Scientist: How does a small binder suit a surface where arginines and lysines lie beside greasy side chains and exposed backbone? That is the problem at this site on KdsC, the bacterial 3-deoxy-D-manno-octulosonate 8-phosphate phosphatase.

The target sequence is: MVPALKKKAKEIRALVLDVDGVLSDGRITYDSAGRELKAFHVRDGAAIKWLQRFGIEVAIITGRTSGPVRVRARELGITTVIQGALDKLPPFEKFLKRKKLPALAVAFMGDDLLDLPILRRVGLSACPADAVKEVRAAVDLVTRACSGRGAVRELAELLLQARGHWPKLMERYNL

The starting 64-residue minibinder is: SIFPDYKNPSPETRARIAAIRAINRADLAEVRAEQARDGSTKELDDEEFGLEVALEILNEILDN

Predicted structure:
């Protein structure tokens, strides 16, 4: 891990995530009745649970509204979910105030131009490998994994490593 | 700015935003009913917070 990136990661107390093109692969899928479906990666879910075990808050801010997001968030114990956030910066500011966190204590993963205002504010900015080029050029970390295919897991492992939680987690699995 | 301009949305955009608002209102009512039955918890209070924040944004767009 690059020393400058490790320094930022050590200060992170919360991870805020977009959904489409971050937790999902960005495709919008409907069944024949017009109900939206979403696919989420199980390894991202495992890592989100690890973050929360070690006291790192996880929250979702997304511009879309869909039932699958609320279901997945409840499965994972993500209690702060802001859907329909057509402008993400005001709800991000309200999240900071509610949790009494400085922006420098927050990591954010986004994938598109609408995420840039938050990405410029956070202590650690990240995007998946398949994010738009303007976002990839602006963030602290571009993951090797693509959206919906372990990008969130990769960032979560980095946060756990930087704070010394990764060895403690590996002890649970006899590693 | 490269962000969508929601200050004067088309009728079609307004209808879509109104549908999003309706979903958030229904979800908020569900959370509040759960709080009334079971009491407030950190989890339910966080869910309520998220829905209220989303509705504030949507109301600002739709209500001028």
């Amino acid at each position: 891990m690059v020393p400058a990136l490790k320094k930022k990661a050590k200060e992170i107390r919360a991870l805020v995530l977009d959904v489409d093109g971050v937790l999902s692969d960005g495709r919008i899928t409907y069944d024949s009745a017009g109900r939206e479906l979403k696919a989420f990666h199980v390894r991202d879910g495992a890592a989100i649970k690890w973050l929360q075990r070690f006291g790192i808050e996880v929250a979702i801010i997304t511009g879309r509204t869909s039932g699958p997001v609320r279901v997945r968030a409840r499965e994972l114990g993500i209690t702060t979910v802001i859907q329909g956030a057509l402008d993400k910066l005001p709800p991000f500011e309200k999240f900071l105030k509610r949790k009494k966190l400085p922006a420098l204590a927050v990591a954010f993963m986004g994938d598109d131009l609408l995420d840039l205002p938050i990405l410029r504010r956070v202590g650690l900015s990240a995007c998946p490998a398949d994010a738009v080029k303007e976002v990839r050029a602006a963030v602290d970390l571009v993951t090797r994994a693509c959206s919906g295919r372990g990008a969130v897991r990769e960032l979560a492992e980095l946060l756990l490593q930087a704070r010394g939680h990764w060895p403690k987690l590996m002890e649970r699995y006899n590693l | 700015s490269i962000f969508p301009d929601y200050k004067n949305p088309s009728p079609e955009t307004r209808a879509r935003i109104a549908a999003i608002r309706a979903i958030n209102r229904a979800d908020l009512a569900e959370v509040r009913a759960e709080q009334a039955r079971d009491g407030s918890t950190k989890e339910l209070d966080d869910e309520e917070f998220g829905l209220e924040v989303a509705l504030e944004i949507l109301n600002e767009i739709l209500d001028n």

Colleague: All the structures and outcomes here are computed, not measured. Each round alters the best design so far, the baseline. Residues are the binder's unless we call them the target's.

Scientist: Take L51→I, in helix 2, where the leucine only grazes target V81. What happens?

Colleague: It outperforms the start by a wide margin in silico and becomes the baseline. Isoleucine also just grazes target V81, so local contacts don't explain the gain. Among other shifts, N24 moves its hydrogen bond from target T65 to the backbone of target Q83, suggesting that the binder settles differently.

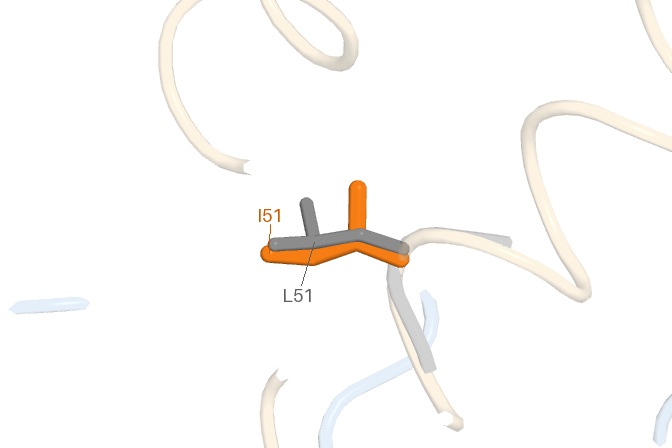
L51→I, with the old side chain gray and the new one orange; target residues, blue in close-ups, are too distant to appear here. The close-ups each come from a single predicted structure, whose polar contacts are dashed; the discussion ignores those that don't recur across predictions.

Scientist: What about E43→L? That helix 2 glutamate rests against target T79.

Colleague: It performs about the same, so the baseline stays. Leucine keeps the contact, which apparently needs no charge.

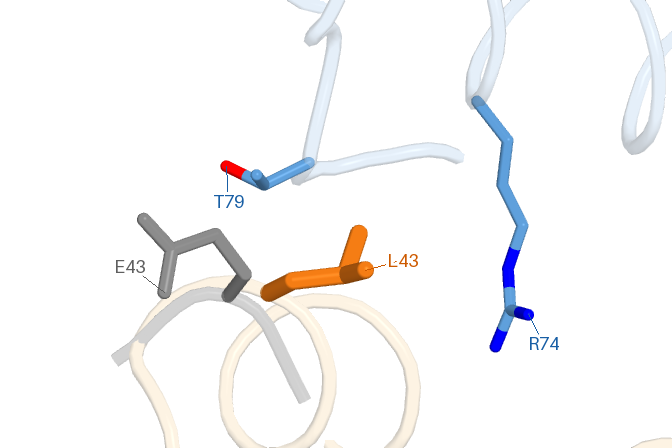
E43→L beside target R74 and T79.

Scientist: Further along that helix, I57 touches target P91. How does I57→Q fare?

Colleague: This one outperforms the baseline in silico and is kept. Glutamine lies against target D87 and hydrogen-bonds to the backbone of target L86 and D87. Its amide probably satisfies polar loop groups that a hydrocarbon cannot.

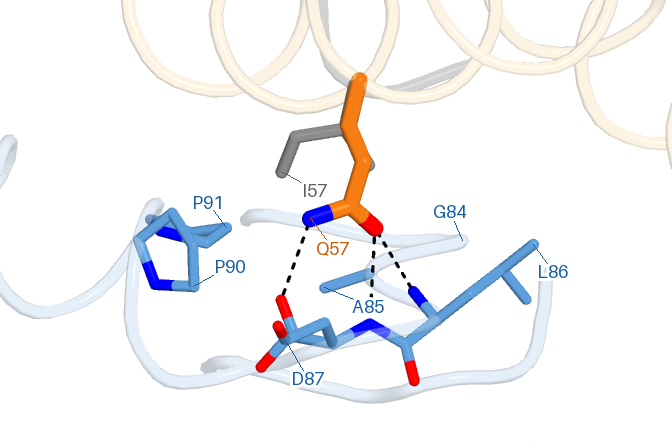
I57→Q near target A85, L86, D87 and P91.

Scientist: And E43→D, shortening the acid that contacts target T79?

Colleague: The prediction is level, and glutamate stays. Aspartate still reaches target T79, so length seems to matter little.

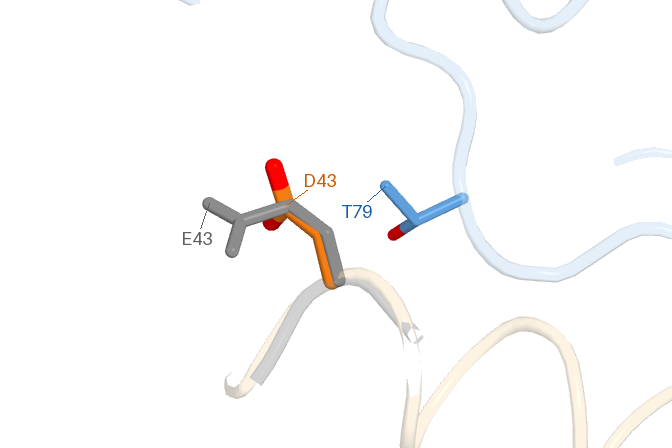
E43→D beside target T79.

Scientist: Consider E30→Q + D46→L. In helix 1, E30 forms a salt bridge with target R70. In helix 2, D46 bridges to target R98 and K99, touches and hydrogen-bonds to target T79, and sits near the like-charged target E57.

Colleague: The pair underperforms heavily in silico and is dropped. Neither new residue holds a steady target contact, and E47 loses its backbone hydrogen bond with target T79. Removing two acids from a basic surface is the likely cause, though this round cannot divide the blame.

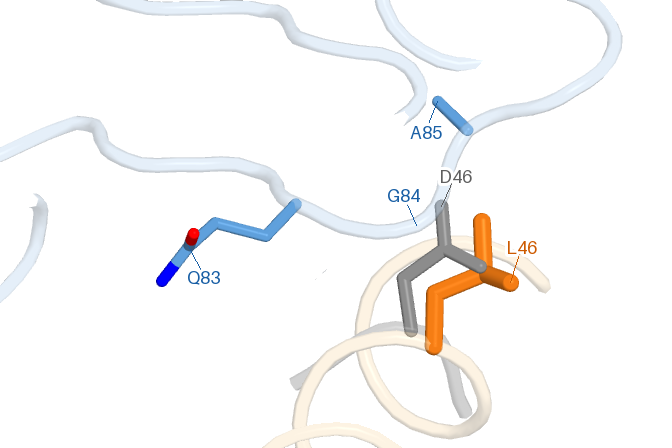
D46→L, with the old binder overlaid on the new pose, near target Q83, G84 and A85.

Scientist: How about E43→A + I61→V? E43 contacts target T79, while I61, late in helix 2, scarcely reaches target L86.

Colleague: Together they outperform the baseline in silico, and both carry forward. Alanine still touches target T79, valine nestles against target L86, and Q57 shifts its packing from target D87 to target L86 and P91. A closer fit around that loop may help, but neither change is tested alone.

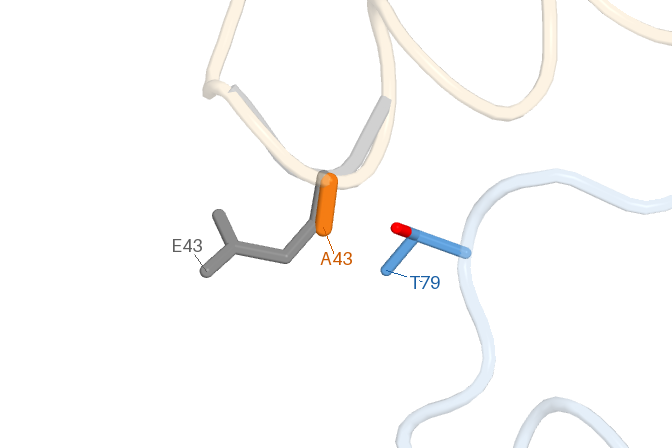
E43→A beside target T79.

Scientist: Q57 now has that packing plus its hydrogen bonds to the loop's backbone. What does Q57→E do?

Colleague: It roughly ties, so glutamine remains. Glutamate keeps both hydrogen bonds and lies against target L86 and D87. Either side chain can accept hydrogen bonds, which may be what this position needs.

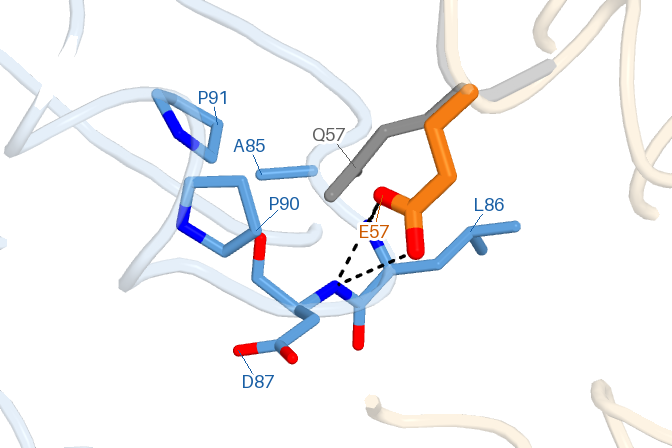
Q57→E near target L86, D87 and P91.

Scientist: What of D46→W alone, replacing the acid that engages target T79, R98 and K99?

Colleague: In silico it underperforms by a large margin, and aspartate stays. Tryptophan touches all three but forms neither the salt bridges nor the hydrogen bond, and A43 loses contact with target T79. As the leucine variant also suggests, hydrophobic bulk seems a poor substitute for those polar links.

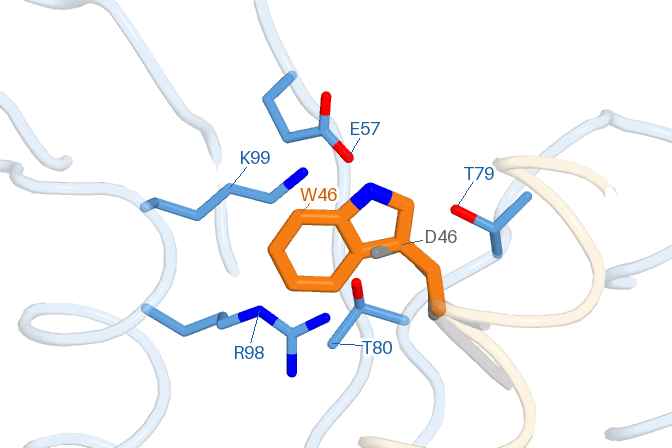
D46→W among target E57, T79, R98 and K99.

Scientist: In the binder's opening loop, Y6 leans on target L86. What comes of Y6→W?

Colleague: The result is comparable, and tyrosine is retained. The larger ring touches target L86 and D87, while S1 loses a hydrogen bond to the backbone of target L86. Those effects may cancel.

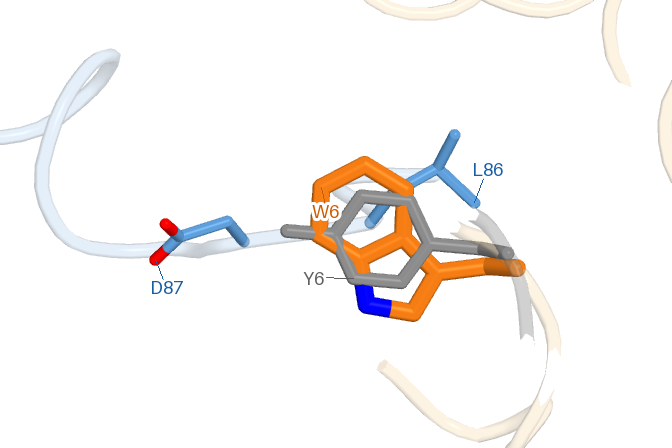
Y6→W beside target L86 and D87.

Scientist: In the same loop, I2 sits against target R64. And I2→M?

Colleague: It matches the baseline and is not adopted. Methionine makes the same contact, so either shape seems adequate. An added salt bridge between E34 and target R70 brings no evident benefit.

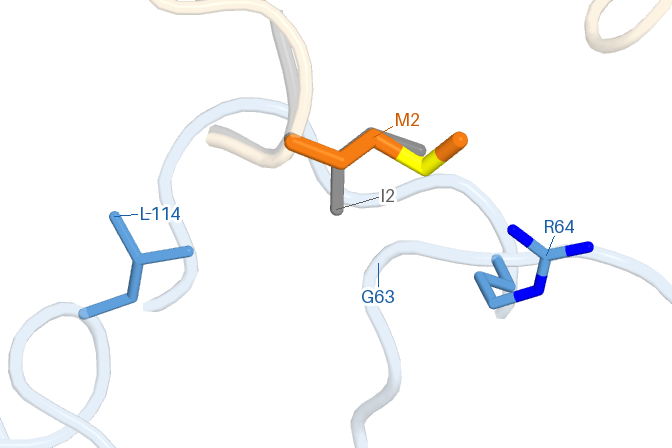
I2→M near target G63, R64 and L114.

Scientist: Next is V31→Q + L58→N. In helix 1, V31 brushes target R70 and R74; in helix 2, L58 presses against target L86.

Colleague: That variant greatly underperforms in silico and is set aside. It has no reliably predicted placement, so there are no new contacts to interpret. Making two hydrophobic residues polar could disturb the interface or the binder's own packing.

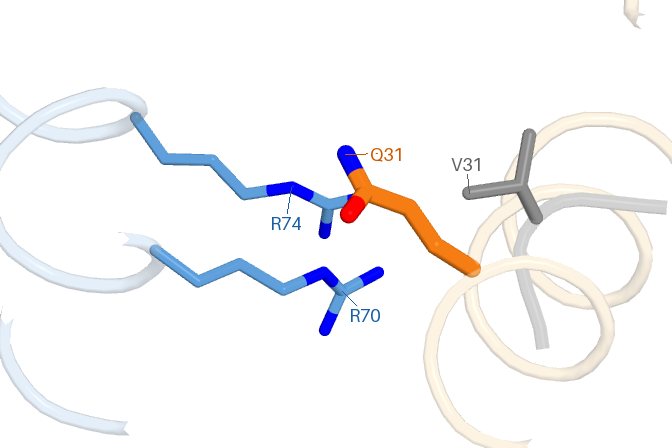
V31→Q, overlaid on the earlier design's pose, near target R70 and R74.

Scientist: What about A43→W + G50→I? A43 contacts target T79, and G50, also in helix 2, lightly touches target V81 and I82.

Colleague: It underperforms severely in silico, and neither change is kept. Where the binder sits becomes uncertain. Glycine may let the helix approach the target strand more closely than isoleucine allows, but tryptophan could also be responsible.

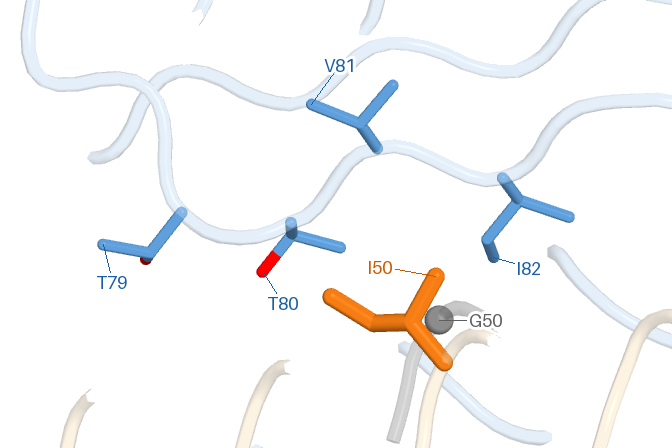
G50→I beside target T79, T80, V81 and I82.

Scientist: In helix 1, I23 rests on target T65. How does I23→F compare?

Colleague: About evenly, so the baseline holds. The ring reaches target T65, S66, G67 and Q83. Meanwhile, D27 gains a salt bridge to target R70 as E30 and E47 lose theirs, perhaps offsetting the broader contact.

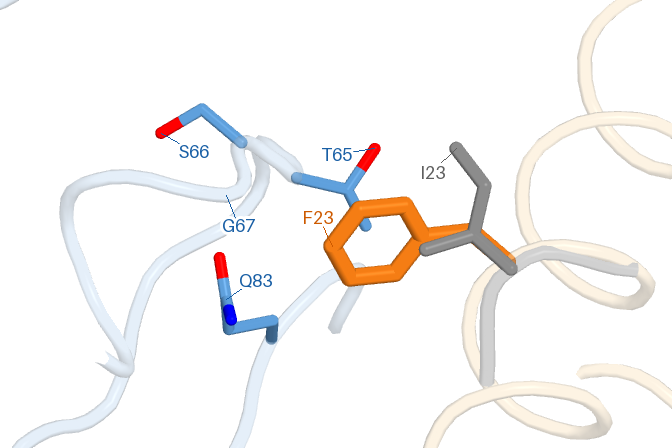
I23→F near target T65, S66, G67 and Q83.

Scientist: E56, in helix 2, lies along target K94 and forms a salt bridge with it. What happens with E56→H?

Colleague: There is no clear difference, and glutamate stays. Histidine hardly touches target K94, so that bridge appears dispensable, possibly because water competes for the charges.

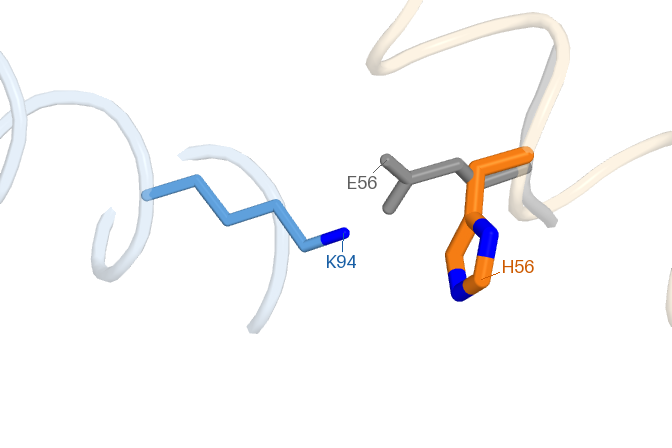
E56→H beside target K94.

Scientist: And V31→Y alone, at the valine that skims target R70 and R74?

Colleague: It underperforms sharply in silico and is discarded. Tyrosine finds no stable target contact. E47 loses its salt bridge to target R70, although D27 gains one and D45's backbone hydrogen-bonds to target R98. Alongside the glutamine variant, this suggests that a compact hydrophobic residue helps hold the helices in place.

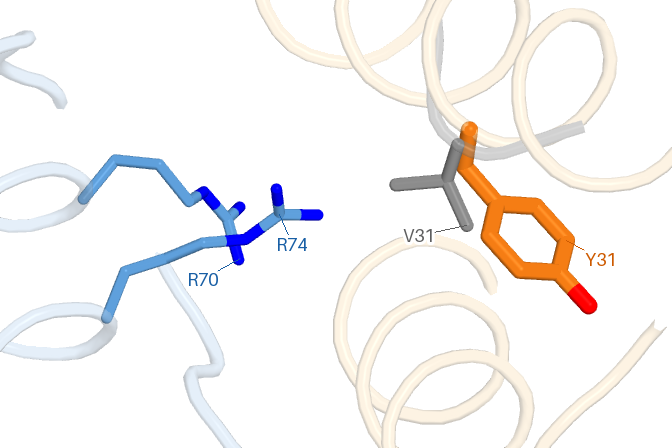
V31→Y near target R70 and R74.

Scientist: Returning to the isoleucine against target T65, what does I23→T give?

Colleague: A similar showing, leaving the baseline unchanged. Threonine only brushes target T65. With phenylalanine also neutral, the extent of contact here seems unimportant.

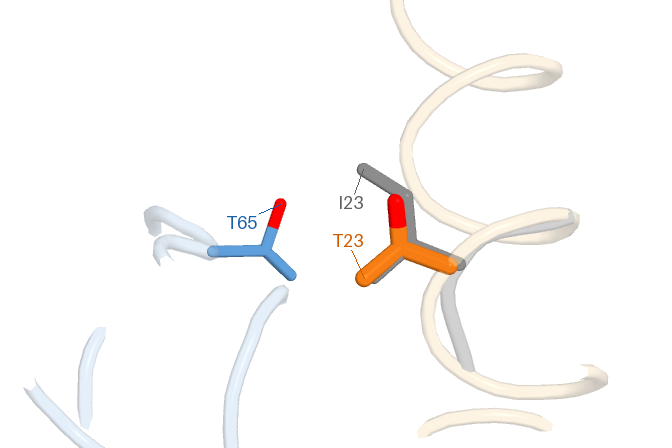
I23→T beside target T65.

Scientist: Its neighbor N24 hydrogen-bonds to the backbone of target Q83. How does N24→D do?

Colleague: It underperforms in silico, so asparagine stays. Aspartate has no lasting target contact. The links from I17, E30 and E34 to target L86, R70 and R74, respectively, also disappear, though K42 picks up target E57 and T79. Asparagine probably donates a hydrogen bond to a backbone carbonyl, which charged aspartate cannot do.

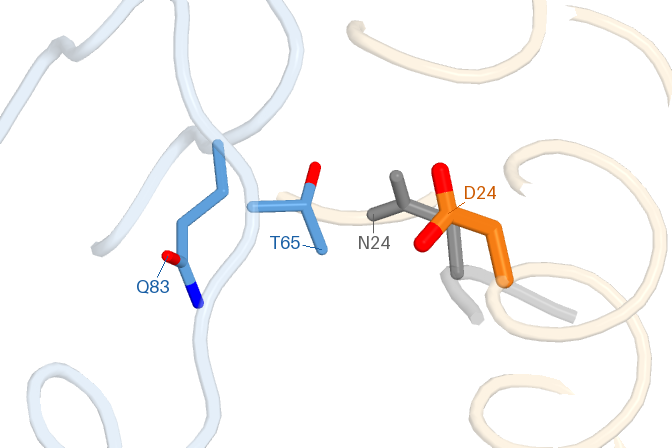
N24→D near target T65 and Q83.

Scientist: Which design comes out best overall?

Colleague: The one carrying E43→A + L51→I + I57→Q + I61→V. It far outperforms the start in silico, and its interface is confidently predicted.

Its sequence is: SIFPDYKNPSPETRARIAAIRAINRADLAEVRAEQARDGSTKALDDEEFGIEVALEQLNEVLDN

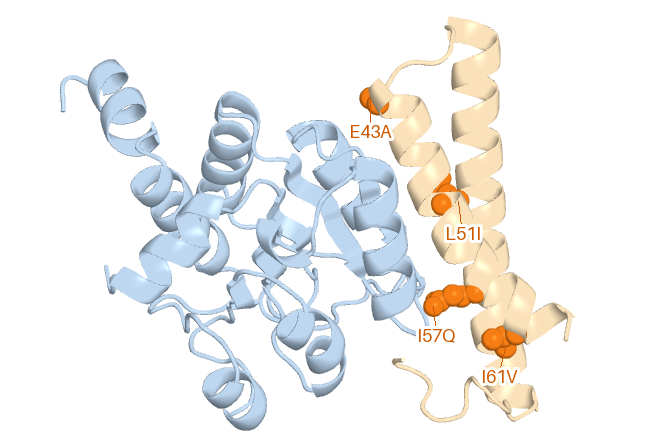
The whole final complex, with the target pale blue, the binder pale orange and side chains that differ from the start as orange spheres.

Scientist: So what does this target want from a binder?

Colleague: The predictions favor acids facing its basic patches: D46 against target R98 and K99, with E30, E34 and E47 around target R70 and R74. They also favor polar partners for its backbone, apparently a hydrogen-bond donor at binder position 24 and an acceptor at 57.

Hydrophobic residues, including Y6, I17, L58 and V61, surround target L86. F49 and V53 cover the patch around target I82, K94 and F95, though neither is varied. Isoleucine is favored over leucine at binder position 51 despite little direct contact, while positions 2, 6, 23, 43 and 56 tolerate the single changes tried.

The predictions argue against a hydrophobic residue at binder position 46, aspartate at 24 and a large ring at 31. On the less certain evidence of paired changes, they also favor keeping G50 small and L58 hydrophobic.